# Antibody variants against a cytoplasmic protein from Slackia

Target, a cytoplasmic protein from Slackia: MFSRFLESEHQARKDAVDQMVLDTHSRCIRNREALQHVDRCGCFYCLAIFDPQEIEEWIEDEGGDTALCPRCEIDSVLPESDEYPLTKDFLRRMYDHWF

Starting antibody Fv, numbered sequentially along each chain: VH: QVQLVQSGAEVKKPGASVKVSCKASGYTFTSYIMHWVRQAPGQGLEWMGRIRPEYSLIKYAPRLQDRVTMTRDTSTSTVYMELSSLRSEDTAVYYCARLTFFSEDYWGQGTTVTVSS VL: DVVMTQSPLSLPVTLGQPASISCKSSQSLDDSDGPSTLNWFQQRPGQSPRRLIYEFSKRDSGVPDRFSGSGSGTDFTLKISRVEAEDVGVYYCMQLDGVLSTFGQGTRLEIK

Co-folded model of the target and the binder:
């Protein structure tokens, strides 16, 4: 009974993180505007966290430009946001789901 | 279950081109980077390049960049490697591989390309 | 380009004895903000390669614990604590930085 209660709380927390991982993916697309307004960003392929001013290459798109990571050149850059933690642990969870 | 299935063996003359295919199944094709690696008889592995199928983001090994072309077809979940101006030293087994920093690797069965005059 | 240099190139080992393979990189792979990492691969006779170690020292799933990776900077080592007959093959280190990758020349492990 006690163990089952703790498992239920565990599962609810994991479900919330899983949903955040799903919801956050769109932040790596057409993100030039967002990246101009933050001091940090991170790549969920190579897990680097860096200054957006280091970004040199962009994919041009009708709805806006998408950043390429300056370290690995993959289109997986997340701007810092109040909606998710910009940490290596979170970037690793993004990696595990999307890569 | 992830599978990478490559096209069959090829015999070519010097100066020709070869195009090897690698069909992926068992995962979301556009999500993962595919690498090409070759191995000449009795020799080691040589990295040739990689492609992220999403947006076709490609990097080639500098030694081969003038002769190698990588492409993909998202409708068939297939990557291609084409090597032009073939020489006898291009005789090798050519592998596609899904290699990542942290996730499990998967390799195709290899495609033997023989270049002989 | 990063050059990966393995030693020895040929490694005869008695069954049940340890084996150690060195890999040296031409540039440091230490970078707190960079993607560079070091993998070890095994290729058994007639087979495609298989990754054993990723991220310098982490074993892939299903890899026996007799395999261990270590090292930092420019110097890396793969150890096999007790060589078994199934370990015959060629071992490669590989640096992977998200842009370019390079393999070492390979070390052929044989049972003597």
């Amino acid at each position: 009974m006690f163990s089952r209660f703790l498992e239920s709380e565990h599962q609810a927390r994991k479900d919330a993180v899983d949903q955040m991982v799903l919801d956050t993916h769109s932040r790596c697309i057409r993100n030039r505007e967002a990246l101009q307004h933050v001091d940090r960003c991170g790549c969920f392929y190579c897990l680097a966290i860096f200054d957006p001013q280091e970004i040199e290459e962009w994919i041009e798109d009708e709805g806006g430009d998408t950043a390429l990571c300056p370290r690995c050149e993959i289109d997986s850059v997340l701007p810092e946001s109040d909606e998710y933690p910009l940490t290596k642990d979170f970037l690793r969870r993004m990696y595990d789901h999307w890569f | 279950q992830v599978q990478l299935v490559q096209s069959g063996a090829e015999v070519k003359k010097p100066g020709a081109s070869v195009k090897v295919s690698c069909k992926a199944s068992g995962y979301t094709f556009t999500s993962y980077i595919m690498h090409w690696v070759r191995q000449a008889p009795g020799q080691g592995l040589e990295w040739m390049g990689r492609i992220r199928p999403e947006y076709s983001l490609i990097k080639y090994a500098p030694r081969l960049q003038d002769r190698v072309t990588m492409t993909r077809d998202t409708s068939t979940s297939t990557v291609y490697m084409e090597l032009s101006s073939l020489r006898s030293e291009d005789t090798a087994v050519y592998y596609c591989a899904r290699l990542t920093f942290f996730s499990e690797d998967y390799w195709g069965q290899g495609t033997t390309v023989t270049v002989s005059s | 380009d990063v050059v990966m240099t393995q030693s020895p190139l040929s490694l005869p080992v008695t069954l049940g004895q340890p084996a150690s393979i060195s890999c040296k990189s031409s540039q440091s792979l230490d970078d707190s903000d960079g993607p560079s990492t070091l993998n070890w691969f095994q290729q058994r006779p007639g087979q495609s390669p298989r990754r054993l170690i990723y991220e310098f020292s982490k074993r892939d799933s299903g890899v026996p614990d007799r395999f261990s990776g270590s090292g930092s900077g420019t110097d890396f080592t793969l150890k096999i604590s007790r060589v078994e007959a199934e370990d015959v093959g060629v071992y490669y280190c590989m640096q992977l930085d998200g842009v370019l990758s390079t393999f070492g020349q390979g070390t052929r492990l044989e049972i003597k």

All structures and effects described here are computed predictions, and none has been confirmed by experiment.

## The heavy-chain loops

Replacing heavy Tyr55 with Asp, in CDR-H2, weakens the modelled interaction relative to the starting design, which is the first incumbent. The tyrosine lies against target Ile59 and Asp75, whereas the variant cannot be placed on the target with confidence. Aspartate removes a broad ring and would bring a negative charge near Asp75, and either change could account for the loss.

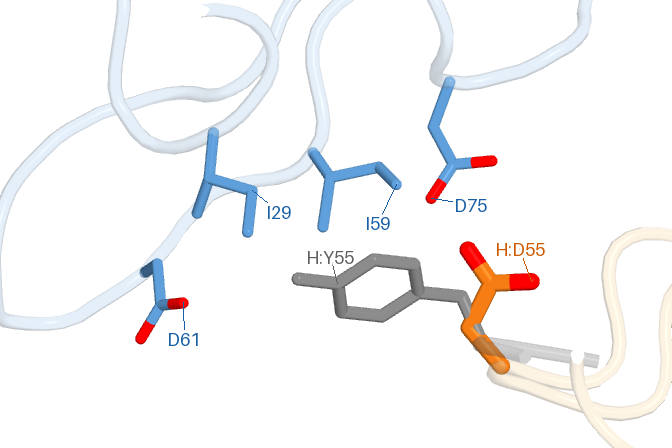
Heavy Tyr55 to Asp, overlaid on the incumbent's pose, with the old side chain gray, the new one orange and target Ile29, Ile59, Asp61 and Asp75 blue. Only one of the repeated predictions is pictured each time, with dashes for its possible hydrogen bonds; the text follows the consensus of the predictions, so the two can differ.

Heavy Ser103 to Val, in CDR-H3, ranks lower than the incumbent. Serine only grazes target Tyr95 and Phe99, yet with valine the model finds no reliable binding arrangement. Such light contacts do not explain the result, although a side chain that branches close to the backbone may suit this loop poorly.

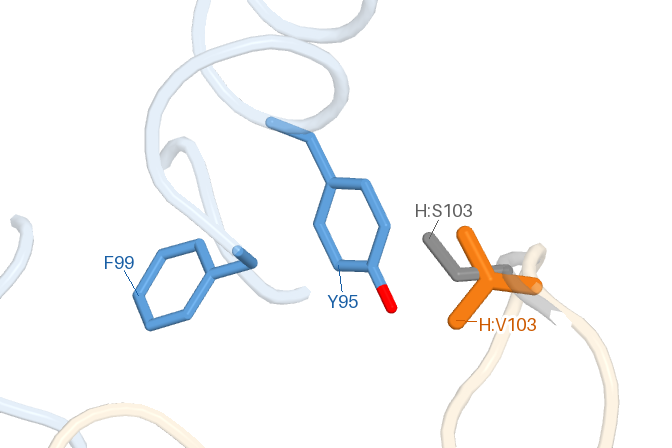
Heavy Ser103 to Val, with target Tyr95 and Phe99.

Next door, heavy Phe102 to Met is disfavored by the calculation. The phenyl ring rests against target Leu47, Arg92 and Tyr95, and the position of the methionine variant is uncertain. Both side chains are hydrophobic, which suggests that this patch rewards the flat, rigid shape of the ring as well as its nonpolar character.

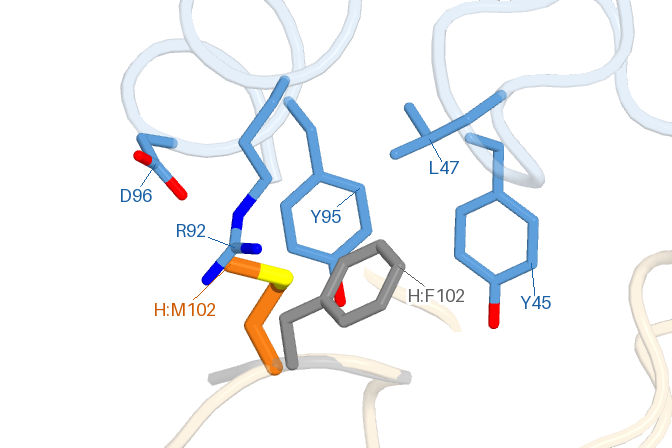
Heavy Phe102 to Met, overlaid on the incumbent's pose, with target Tyr45, Leu47, Arg92, Tyr95 and Asp96.

In CDR-H1, heavy Ile33 to Pro is predicted to destabilize the complex. Isoleucine makes nonpolar contact with target Tyr45 and Ile74, and no dependable structure of the complex emerges with proline. Proline has less reach, lacks a backbone amide hydrogen and restricts the main chain, so it may disturb both the contact and the loop.

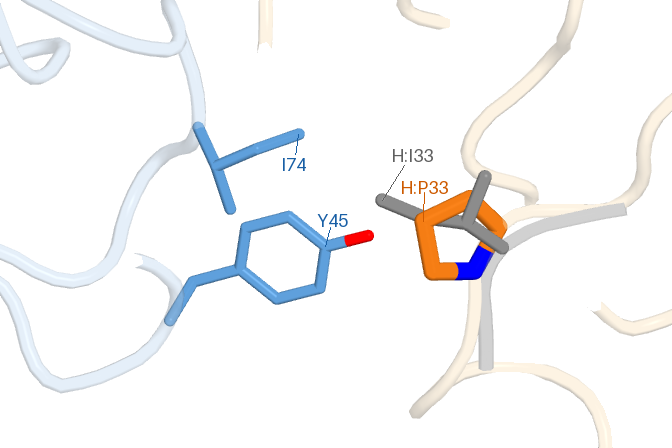
Heavy Ile33 to Pro, overlaid on the incumbent's pose, with target Tyr45 and Ile74.

Heavy Tyr55 to Leu gives a variant that is less likely to bind, by the model. The tyrosine's contacts with target Ile59 and Asp75 again give way to an uncertain placement. Because leucine is neutral, charge repulsion cannot explain both results at this position, and loss of the large aromatic side chain is the more plausible shared cause.

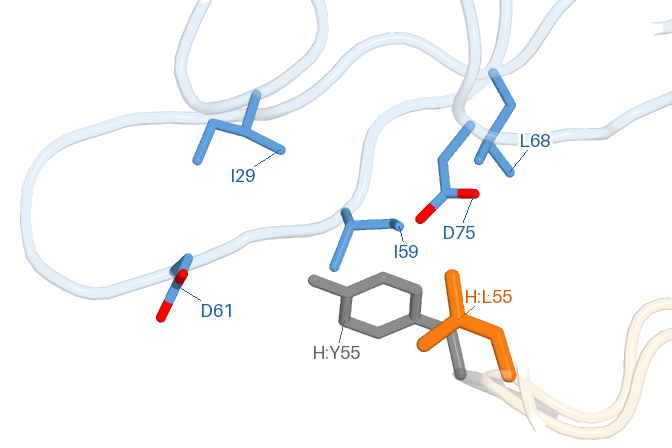
Heavy Tyr55 to Leu, with target Ile29, Ile59, Asp61, Leu68 and Asp75.

With heavy Leu57 changed to Gln, the modelled interaction gets weaker, and the starting design remains the incumbent. Leucine sits against target Leu68 and Asp75, while the glutamine variant has no well-defined docking. A polar amide is probably a poorer partner for target Leu68 than another leucine is.

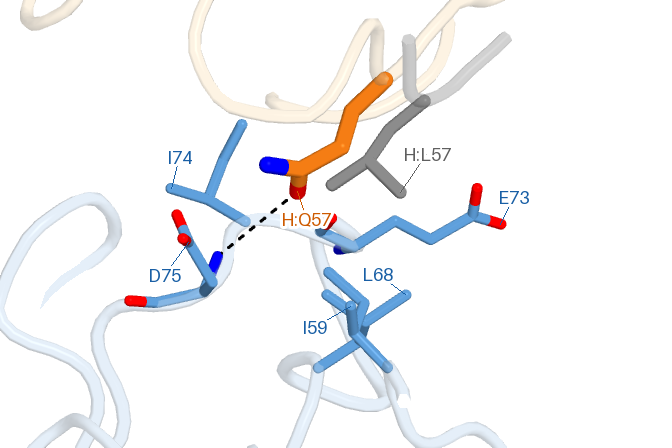
Heavy Leu57 to Gln, with target Ile59, Leu68, Glu73, Ile74 and Asp75.

Heavy Ser103 to Lys strengthens the modelled interaction, and this variant becomes the incumbent. Where serine hardly reaches the target, lysine lies along target Tyr95, Asp96 and Phe99 and forms hydrogen bonds to the backbone of Asp96 and Phe99. These residues close the target's last helix and its chain, where exposed carbonyl oxygens and an acidic side chain plausibly welcome a long, positively charged donor.

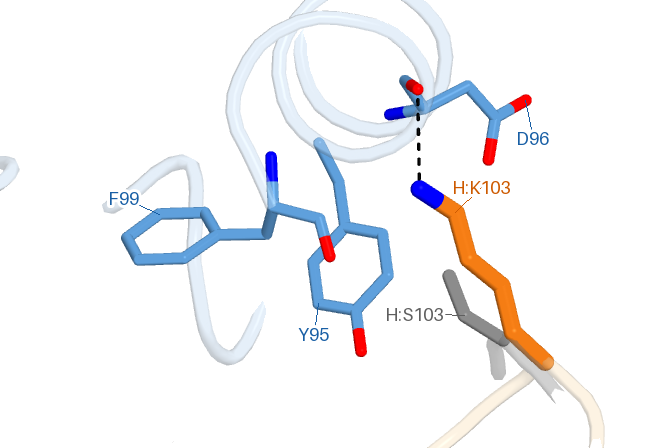
Heavy Ser103 to Lys, with target Tyr95, Asp96 and Phe99.

## The target's cysteine-bearing loops and the adjoining helix

Light Gly98 to Pro, in CDR-L3, is predicted to stabilize the complex and is carried forward with heavy Lys103. Glycine only brushes target Tyr45 and Cys72, whereas the proline ring settles against Tyr45 and Cys46. Added nonpolar surface and a stiffer loop may both contribute, apparently outweighing the loss of packing between heavy Lys103 and target Phe99.

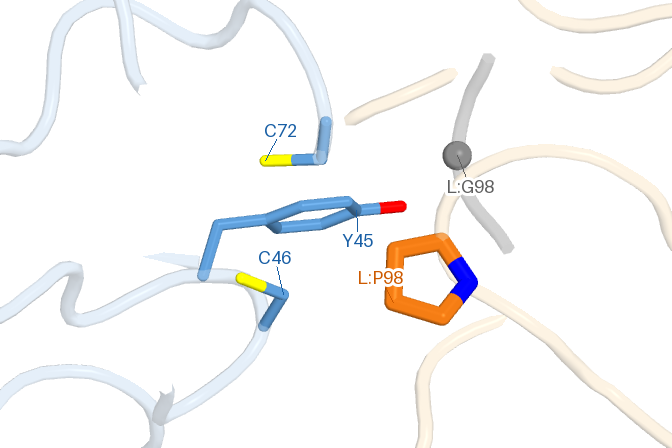
Light Gly98 to Pro, with target Tyr45, Cys46 and Cys72.

Heavy Lys59 to Asn ranks far below the new incumbent. This CDR-H2 lysine lies against target Glu73 and forms a salt bridge with it, and the asparagine variant cannot be docked reliably. Asparagine is shorter and uncharged, so the size of the drop suggests that the charge pair is an important anchor.

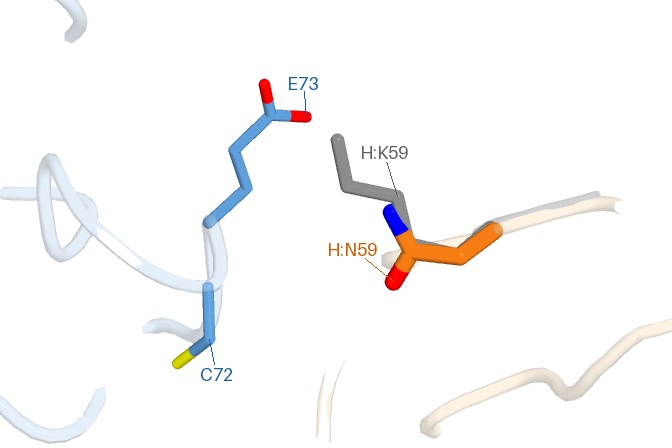
Heavy Lys59 to Asn, overlaid on the incumbent's pose, with target Cys72 and Glu73.

Changing heavy Lys103 to Tyr makes binding less likely, by the model. The lysine's contact with target Asp96 is lost, along with its hydrogen bonds to the backbone of Asp96 and Phe99. Tyrosine instead makes only glancing contact with target Arg13, outside the original site, which points to a different modelled placement of the antibody.

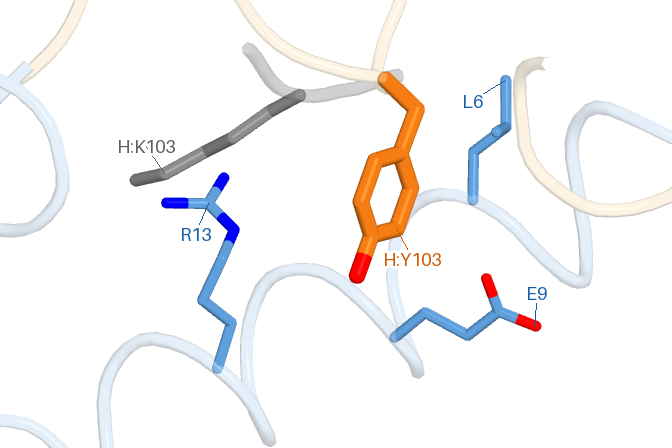
Heavy Lys103 to Tyr, with the incumbent overlaid on the variant's pose, beside target Leu6, Glu9 and Arg13.

Heavy Ile33 to Tyr is strongly disfavored by the calculation. In the incumbent, isoleucine touches target Tyr45, but with tyrosine the model settles on no trustworthy complex. The larger ring may crowd the site. Taken with the proline result, this suggests a preference for a medium-sized aliphatic side chain on an unrestricted backbone.

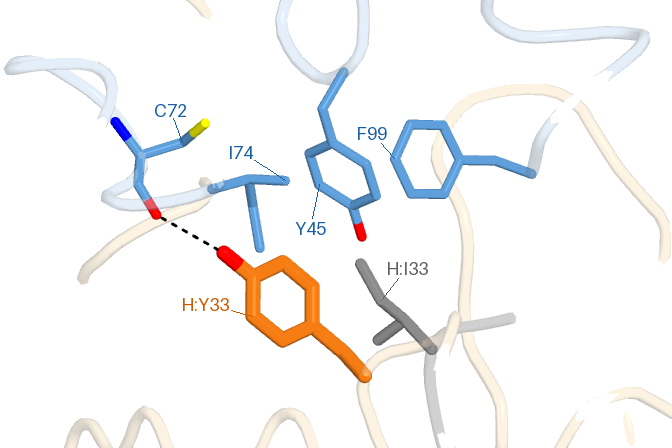
Heavy Ile33 to Tyr, with target Tyr45, Cys72, Ile74 and Phe99.

When heavy Phe102 is replaced by Gln, the modelled interaction gets much weaker. Glutamine touches target Asp96 and forms a hydrogen bond to it, but gives up the ring's contacts with Arg92 and Tyr95. Heavy Lys103 also stops packing against Asp96, and light Lys58 is no longer close to Arg92. The new polar contact appears to be a poor exchange for aromatic packing against the helix.

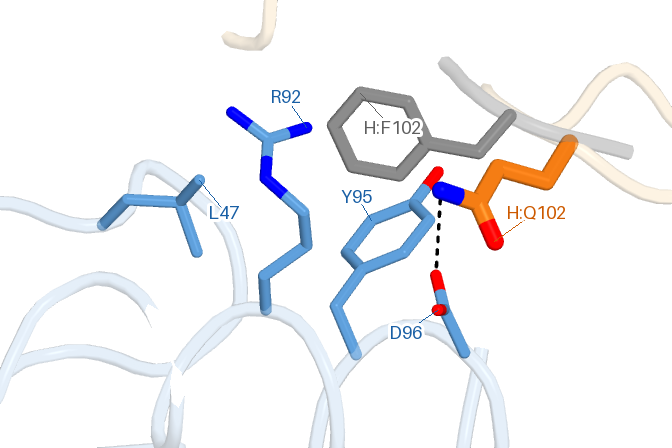
Heavy Phe102 to Gln, with target Leu47, Arg92, Tyr95 and Asp96.

Heavy Arg50 to Trp, in CDR-H2, is predicted to destabilize the complex severely. Arginine donates a hydrogen bond to the backbone of target Cys72 and leans on Ile74, while the variant's placement is unresolved. A rigid, bulky indole probably cannot follow the path by which the flexible arginine reaches that backbone.

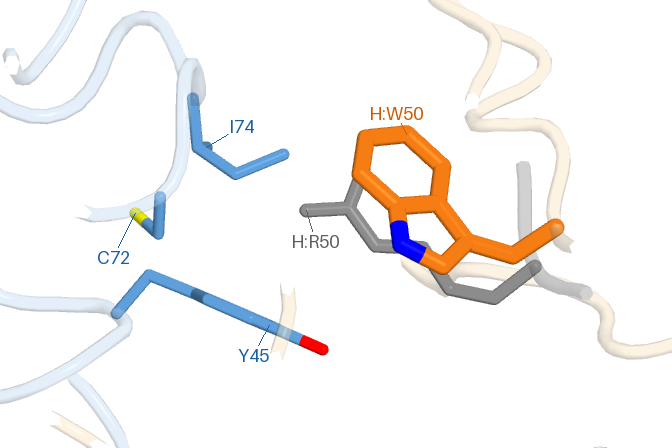
Heavy Arg50 to Trp, with target Tyr45, Cys72 and Ile74.

## Along the target's C-terminal helix

Heavy Phe102 to Leu ranks lower than the incumbent. Leucine preserves the contacts with target Arg92 and Tyr95 and also reaches Asp96, so the contacts alone do not explain the decline. Together with the methionine and glutamine variants, it suggests that an aromatic face fits this surface better than a branched or flexible chain.

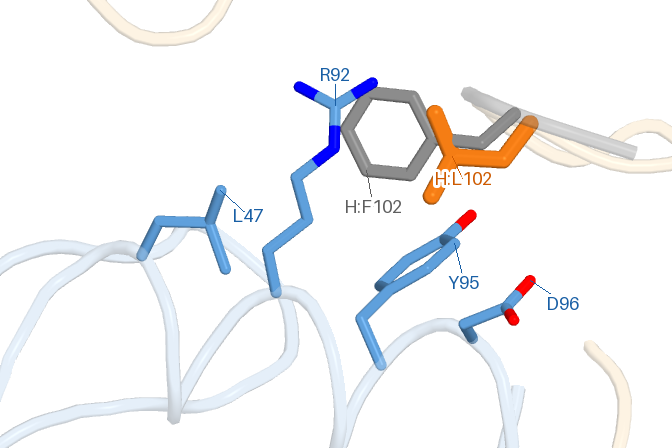
Heavy Phe102 to Leu, with target Leu47, Arg92, Tyr95 and Asp96.

In CDR-L2, light Glu55 to Asp weakens the modelled interaction. Glutamate forms a salt bridge with target Arg92, whereas aspartate makes only marginal contact with it. The charge is the same but the side chain is one methylene shorter, so the likely problem is reach.

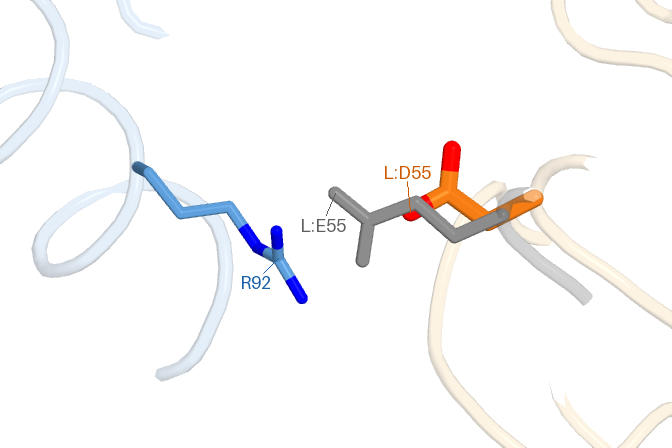
Light Glu55 to Asp, with target Arg92.

Heavy Thr100 to Gly, in CDR-H3, is favored by the calculation and joins heavy Lys103 and light Pro98 in the incumbent. Threonine presses against target Tyr95, which glycine scarcely meets, but heavy Lys103 regains its packing against target Phe99. Removing the side chain may give the loop the room or freedom to seat its other residues better.

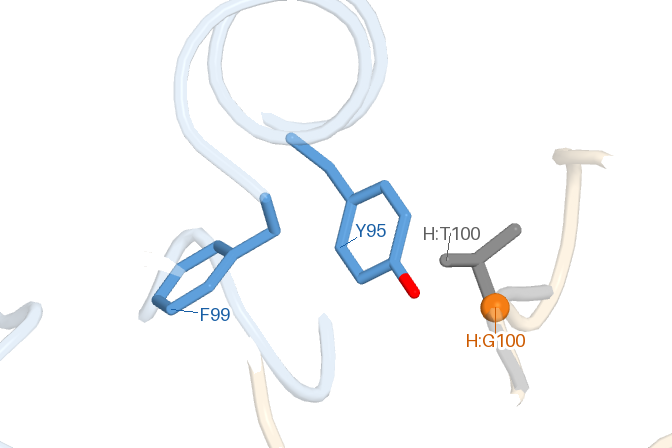
Heavy Thr100 to Gly, with target Tyr95 and Phe99.

Light Lys58 to Trp leaves the antibody far less likely to bind, by the model. Although the replacement removes a positive charge near target Arg92, tryptophan finds no consistent contact of its own. Packing is also lost between heavy Arg52 and target Asp75, heavy Phe102 and target Leu47, and heavy Lys103 and target Asp96. These scattered losses suggest a wider shift that outweighs any relief of repulsion.

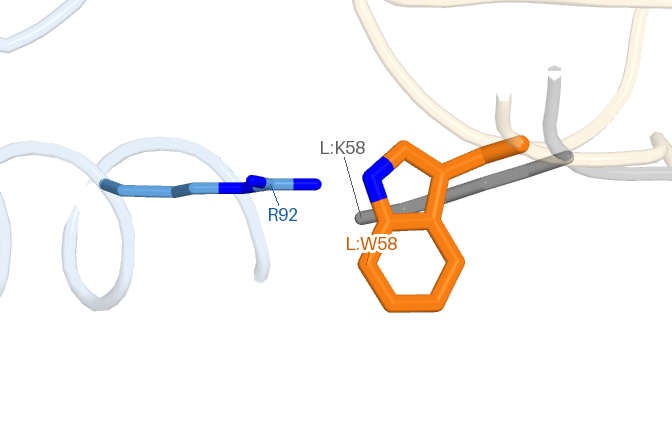
Light Lys58 to Trp, with target Arg92.

Heavy Lys103 to Tyr, now in the presence of heavy Gly100, ranks far below the incumbent. This time tyrosine stays at the site, touching target Tyr95, Asp96 and Phe99 and keeping the hydrogen bond to the Asp96 backbone, while light Pro98 gains contact with target Cys72. Both tyrosine variants lack the positive charge and the hydrogen bond to the Phe99 backbone, which suggests that these matter more than added packing.

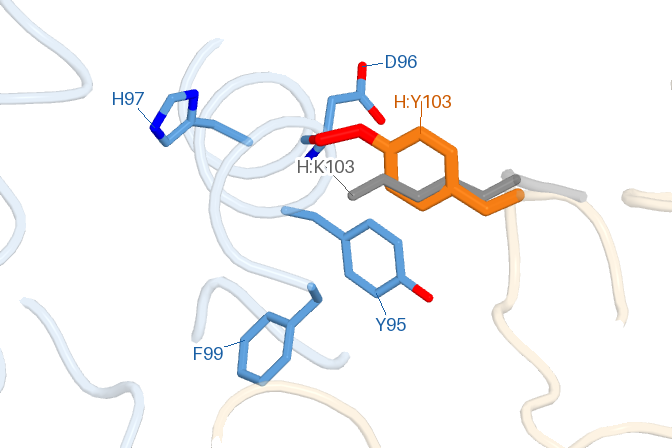
Heavy Lys103 to Tyr, with target Tyr95, Asp96, His97 and Phe99.

## The interface as a whole

The best design combines heavy Ser103 to Lys, light Gly98 to Pro and heavy Thr100 to Gly. It ranks far higher than the starting design, and its interface is predicted with confidence.

Final sequence: VH: QVQLVQSGAEVKKPGASVKVSCKASGYTFTSYIMHWVRQAPGQGLEWMGRIRPEYSLIKYAPRLQDRVTMTRDTSTSTVYMELSSLRSEDTAVYYCARLGFFKEDYWGQGTTVTVSS VL: DVVMTQSPLSLPVTLGQPASISCKSSQSLDDSDGPSTLNWFQQRPGQSPRRLIYEFSKRDSGVPDRFSGSGSGTDFTLKISRVEAEDVGVYYCMQLDPVLSTFGQGTRLEIK

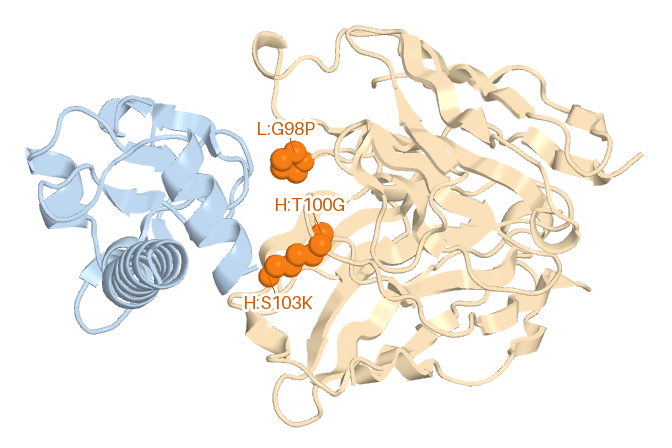
The final complex, with the target pale blue, the antibody pale orange and the side chains that differ from the start as orange spheres.

At the target's C-terminal helix, the predictions favor an aromatic ring at heavy 102, against target Leu47, Arg92 and Tyr95, and a long, positive donor at heavy 103 for the backbone of target Asp96 and Phe99. Glycine is preferred to threonine at heavy 100, and light 55 does better with the reach of glutamate toward target Arg92.

Across the target's loops and strands, the model favors arginine at heavy 50 for the Cys72 backbone and lysine at heavy 59 for Glu73. Nonpolar contact comes from an aromatic at heavy 55 on target Ile59, leucine at heavy 57 on target Leu68, and isoleucine at heavy 33 and proline at light 98 on target Tyr45. Heavy Phe101 also meets target Tyr45 and Tyr95, while heavy Arg52 and light Asp31 form salt bridges with target Asp75 and Lys88, respectively, although no variant tests these positions.

The predictions argue against shortening salt-bridge partners, making the hydrophobic contacts polar, exchanging the rings at heavy 55 and 102 for aliphatic chains, and placing proline at heavy 33 or valine at heavy 103. They also disfavor bulky aromatics at heavy 33, 50 and 103 and at light 58. For this target, the calculation appears to reward matched shape, reach and charge more than additional contact.